# Helical minibinder interactions with a DUF2267 domain-containing protein

The binder covers a surface near the C-terminal end of its target, a DUF2267 domain-containing protein from Actinomycetota. Here, helices and their neighbouring loops present a hydrophobic patch of valine, alanine, leucine and proline, bordered by acidic side chains.

The target sequence, which may be one domain of the protein, is: MRYQELLDEVRRAGVPEPVEVTVSAVLTALGEELPSGTAGYLAPNLPTEVGSRVRRRRPSDDEGAHMDRSRFLYRVAQRGGCEPDEAGERVRTVLTAVAHGVPDAVMVDVAVAVPEDLLDLIPAPPGRI

The starting design is a 63-residue minibinder: SRGKRTIERMLADQDRTLAATGDITLFWAMTIDLFRYIKREGLDQYAKAAFDGVVAILEKARQ

All structures described here are predicted, and each change in binding is a computational model's assessment of those structures, not a measurement.

From the binder's second helix, W28 lies against target V108, A111, L119 and I122 and hydrogen-bonds to the I122 backbone. Binder T25 and I32 also meet target L119, while R36 pairs with target E116. From the third helix, F51, V54 and V55 gather around target V108, and just beyond that helix R62 forms a salt bridge with target D104. Each candidate carries one or more replacements in the binder and is compared with the template, meaning the best design so far.

## The acidic border and the helix around target V108

The first candidate carries R36K, at the arginine that forms a salt bridge with target E116. Computed binding goes up, and the candidate becomes the template. Lysine retains the same salt bridge, so the contacts alone do not explain the gain.

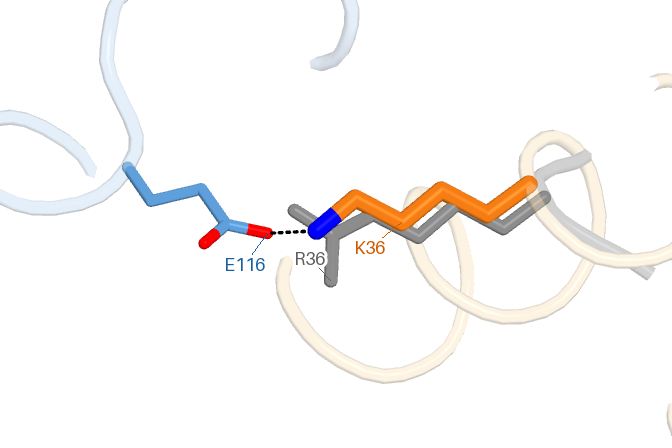
R36K beside target E116, with the old side chain in gray, the new one in orange and the target residue in blue. Only one of the repeated predictions is pictured each time, with dashes for its possible hydrogen bonds; the text counts only contacts that most of the models share.

K36R+Q45R+F51Y alters the lysine paired with target E116, a glutamine with no stable target contact, and the phenylalanine resting on target A105, V108 and D109. This candidate ranks far worse and is set aside. The model cannot place it reliably on the target, leaving no contacts to explain why such modest changes cost so much together.

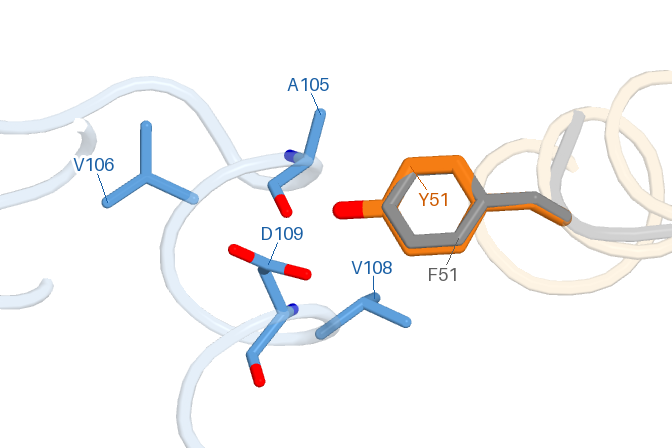
F51Y laid onto the template's pose, with target A105, V108 and D109.

I32L+K48R+F51Y puts the same tyrosine in different company. In the template, I32 touches target V112, E116 and L119, K48 has no regular partner, and F51 covers target A105, V108 and D109. Computed binding goes up sharply, and all three replacements pass into the template. Y51 keeps the ring's contacts, adds target V112 and hydrogen-bonds to the target A105 backbone. L32 touches only L119, and R48 remains unengaged. Elsewhere, binder W28 gains target P123 and A124 and binder F35 gains V108, while binder I24 and T25 lose contacts. The new hydrogen bond and redistributed packing plausibly both help, but no single replacement can take the credit.

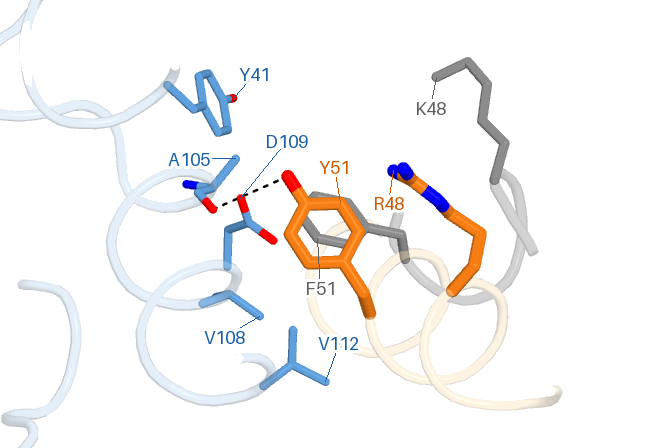
F51Y and K48R with target Y41, A105, V108, D109 and V112.

## The hydrophobic centre and the backbone beside it

In L18I+F35V+K39F, only L18 lies outside the interface. F35 sits among target V108, A111, V112 and L119, while K39 hydrogen-bonds to the backbone of target V112 and V114 and leans on E116 and L119. The candidate ranks far worse, so the template stands. No dependable bound arrangement emerges. Valine probably underfills the central patch, and a phenylalanine side chain cannot donate lysine's hydrogen bonds.

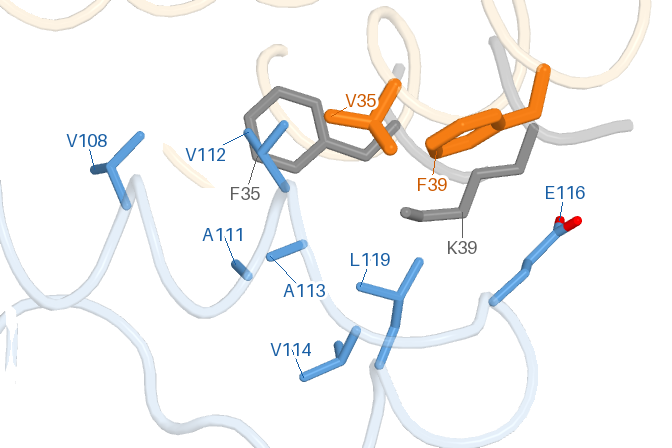
K39F and F35V with target V108, A111, V112, V114, E116 and L119.

L18I+L32E+K39L again changes the noncontacting L18, along with the leucine on target L119 and the lysine bonded to the target backbone. Computed binding goes down steeply, and the replacements are dropped. The binder's position becomes uncertain. Likely costs are the loss of the lysine's hydrogen bonds and the arrival of a negative charge near hydrophobic L119 and acidic E116 of the target.

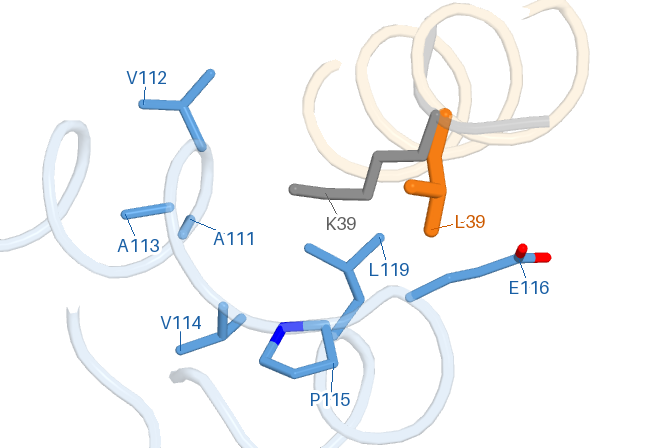
K39L superimposed on the template's pose, with target V112, V114, E116 and L119.

F35Y+K39L+A61R replaces the central phenylalanine, the backbone-binding lysine and an alanine that touches target I129. It ranks far worse than the template, which is retained. With no reliable complex to inspect, the cause is a matter of inference: leucine again removes a hydrogen-bond donor, and the tyrosine hydroxyl may fit poorly in a nonpolar site.

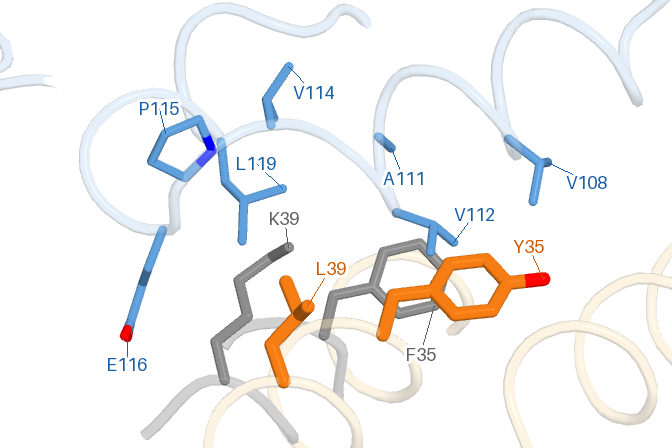
F35Y and K39L with target V108, A111, V112, V114, E116 and L119.

## Around target E116 and D109

K36R+E41N+Q45R changes K36, which now rests on target L119, and two residues without persistent target contacts. The candidate ranks better and takes over as the template. R36 lies against target E116, whereas N41 and R45 stay out of the interface. The binder's more positive net charge may suit this acidic surface. K36R, Q45R and F51Y, which fared badly as a set earlier, are now all present, so their effect evidently depends on the surrounding sequence.

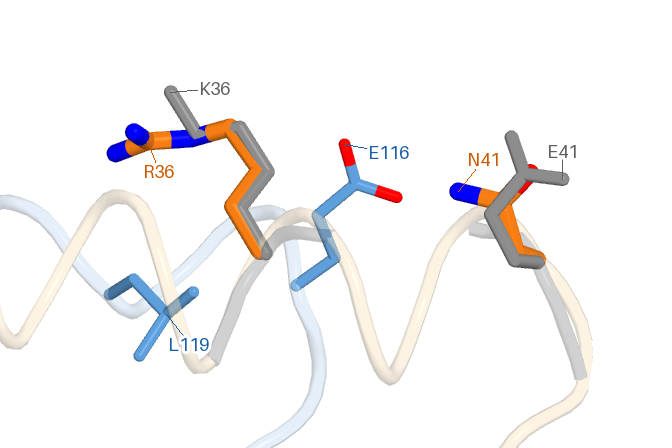
K36R and E41N with target E116 and L119.

D33E+K39R+Y51K alters the noncontacting D33 and two residues that bond to the target backbone, K39 at V112 and V114 and Y51 at A105. Computed binding goes down by a wide margin, leaving the template in place. R39 keeps the lysine's hydrogen bonds and also bonds to target A111, and K51 forms a salt bridge with target D109. However, position 51 loses A105, and binder F35 loses target L119. The new polar contacts apparently fail to compensate for the tyrosine and the packing lost alongside it.

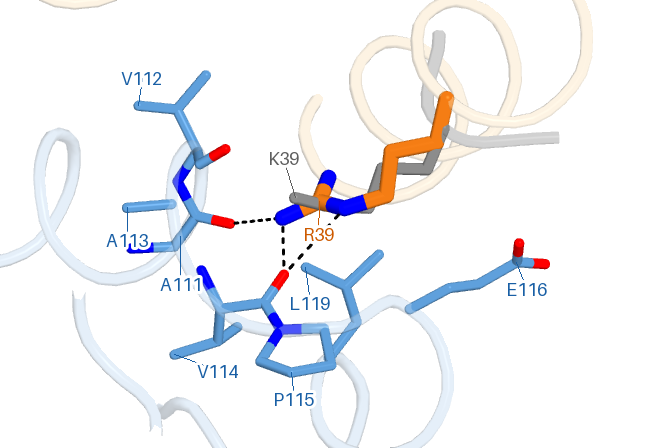
K39R with target A111, V112, V114, E116 and L119.

## The patch between target V108 and L119

F35Q changes only the ring that lies among target V108, A111, V112 and L119. The candidate ranks far worse and is discarded. The model finds no convincing placement for it, and here the loss can be assigned to one position. A flexible polar amide is probably a poor substitute for a broad hydrophobic ring among these aliphatic side chains.

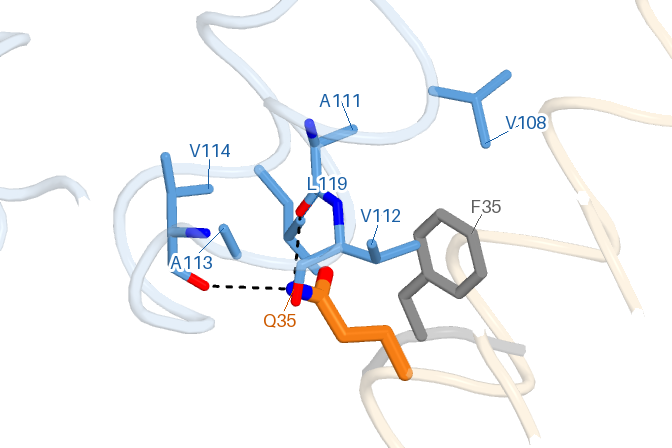
F35Q with target V108, A111, V112 and L119.

L18P+F35E+R40Q affects the noncontacting leucine in the first helix, the same central ring, and an arginine that forms a salt bridge with target E116. Computed binding goes down heavily, and nothing is carried forward. The bound geometry is unresolved, and each change could contribute: proline disrupts helices, glutamate puts charge on the hydrophobic patch, and glutamine cannot form the salt bridge.

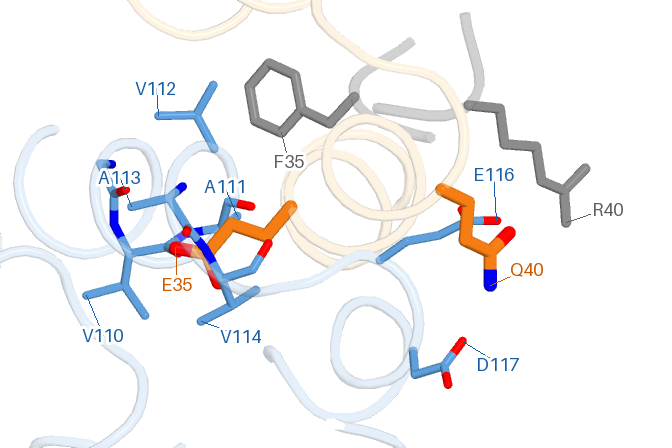
F35E and R40Q laid onto the template's pose, with target D109, A111, V112 and E116.

## The surface around target A105 and V112

Q14M+L32P+Y51F replaces a glutamine with no steady partner, the leucine on target L119, and the tyrosine spanning target A105, V108, D109 and V112. Against the template it ranks far worse and is not kept. No trustworthy complex is predicted. Proline may distort the second helix, which carries much of the interface, while phenylalanine lacks the hydroxyl that bonds to A105.

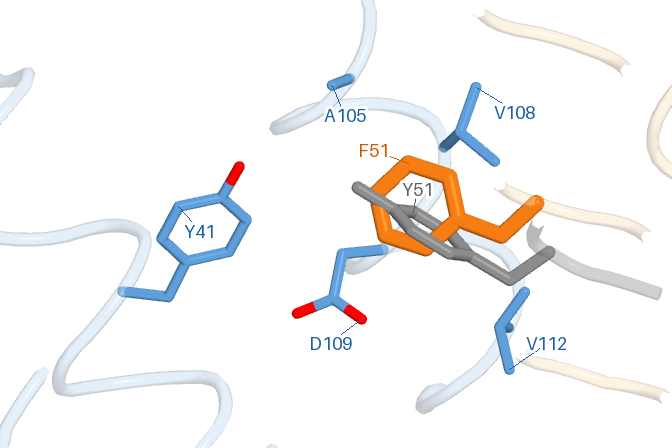
Y51F with target Y41, A105, V108, D109 and V112.

L32P+R45Q+Y51F makes the same changes opposite target L119 and A105, this time returning the noncontacting R45 to glutamine. Computed binding goes down sharply, and the template is unchanged. The binder again lacks a well-defined position. The shared replacements are the natural suspects, although these candidates cannot separate them.

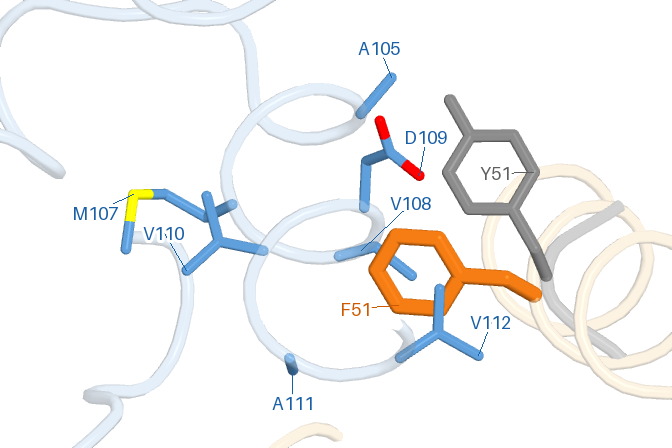
Y51F superimposed on the template's pose, with target A105, V108, D109 and V112.

A47I+Y51F+A61I removes the hydroxyl bonded to target A105 and enlarges two alanines that only graze target V112 and I129, respectively. The candidate ranks far worse and is passed over. I47 now rests on target V112 and I61 on target G127, but F51 has no contact with A105, and binder F35 loses target L119. The result is consistent with a useful role for the tyrosine hydroxyl in this pose, although the bulkier isoleucines may also disturb the fit.

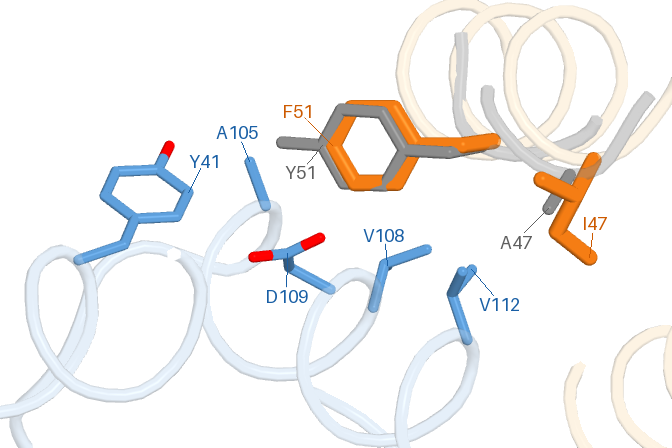
Y51F and A47I with target Y41, A105, V108, D109 and V112.

## The second helix against target E116 and L119

R40E reverses the charge of the arginine paired with target E116. Computed binding goes down greatly, so the template keeps R40. The model gives no reliable pose, most likely because an attraction to E116 has become a repulsion.

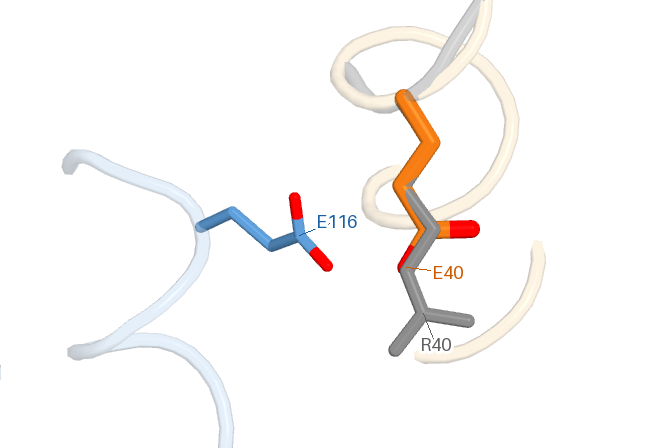
R40E laid onto the template's pose, with target E116.

I24V+L32A+F35Y shortens an isoleucine that brushes target P125 and the leucine on target L119, and adds a hydroxyl to the ring on the central patch. It ranks far worse and is not adopted. Its placement is uncertain, but alanine may leave a gap over L119, and the hydroxyl may again be hard to accommodate.

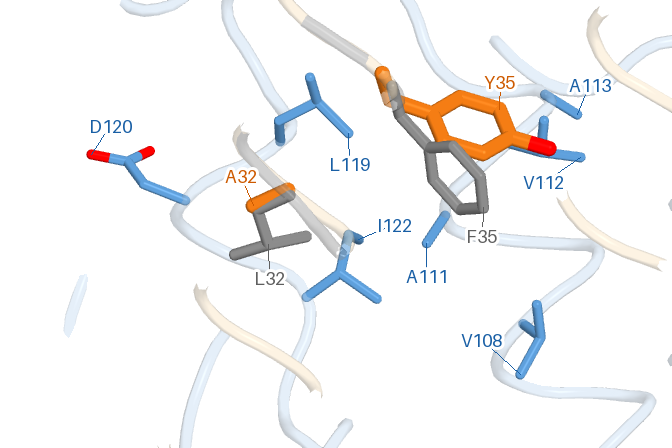
F35Y and L32A superimposed on the template's pose, with target V108, A111, V112 and L119.

L32Q+K39R+Y51E changes the leucine on target L119, the lysine bonded to target V112 and V114, and the tyrosine bonded to target A105. Computed binding stays about level, and the template is retained. The pose nevertheless shifts. Q32 now hydrogen-bonds to the backbone of target A111, V112 and V114, while R39 has no lasting contact. E51 touches target A105 but sits near the like charge of D109. Binder I24 and T25 regain their early contacts, as W28 loses target P123 and A124 and F35 loses V108. Glutamine appears to take over the backbone bonding from position 39, which may offset the losses in this different arrangement.

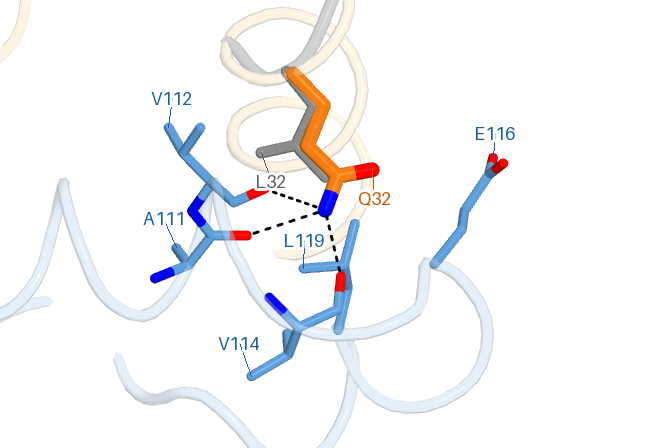
L32Q with target A111, V112, V114, E116 and L119, with the old binder laid onto the new pose.

## The interface as a whole

The best design is the template established by K36R+E41N+Q45R. It ranks far better than the starting design, and its interface is predicted with confidence. Because position 36 has returned to arginine, it differs from the start by I32L+E41N+Q45R+K48R+F51Y.

Its sequence is: SRGKRTIERMLADQDRTLAATGDITLFWAMTLDLFRYIKRNGLDRYARAAYDGVVAILEKARQ

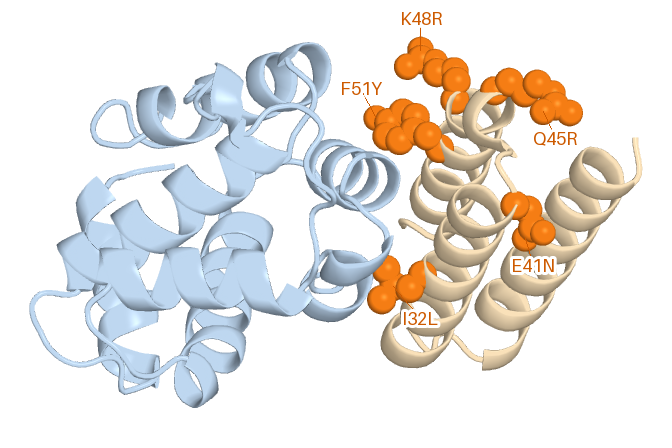
The final complex, with the target in pale blue, the binder in pale orange and the side chains that differ from the start as orange spheres.

The predictions favor a binder that covers the target's hydrophobic centre with aromatic side chains. Phenylalanine at binder position 35 has the most direct support. Tyrosine at 51 combines packing with a hydrogen bond to target A105, and leucine at 32 covers target L119, although neither is tested alone. Binder W28, V54 and V55 complete the modelled packing around target V108, and R62 pairs with target D104, but these positions are never varied.

At the border, the predictions favor a positive side chain at position 40, opposite target E116, and tolerate lysine or arginine at 36 depending on context. They also favor a hydrogen-bond donor for the target backbone at V112 and V114. Binder K39 supplies it in the best design, and Q32 does so in a shifted pose that manages without Y51. The changes to avoid are smaller or more polar residues at 35, negative charge at 40 and, on the less direct evidence of combined replacements, nonpolar residues at 39 and proline within the helices.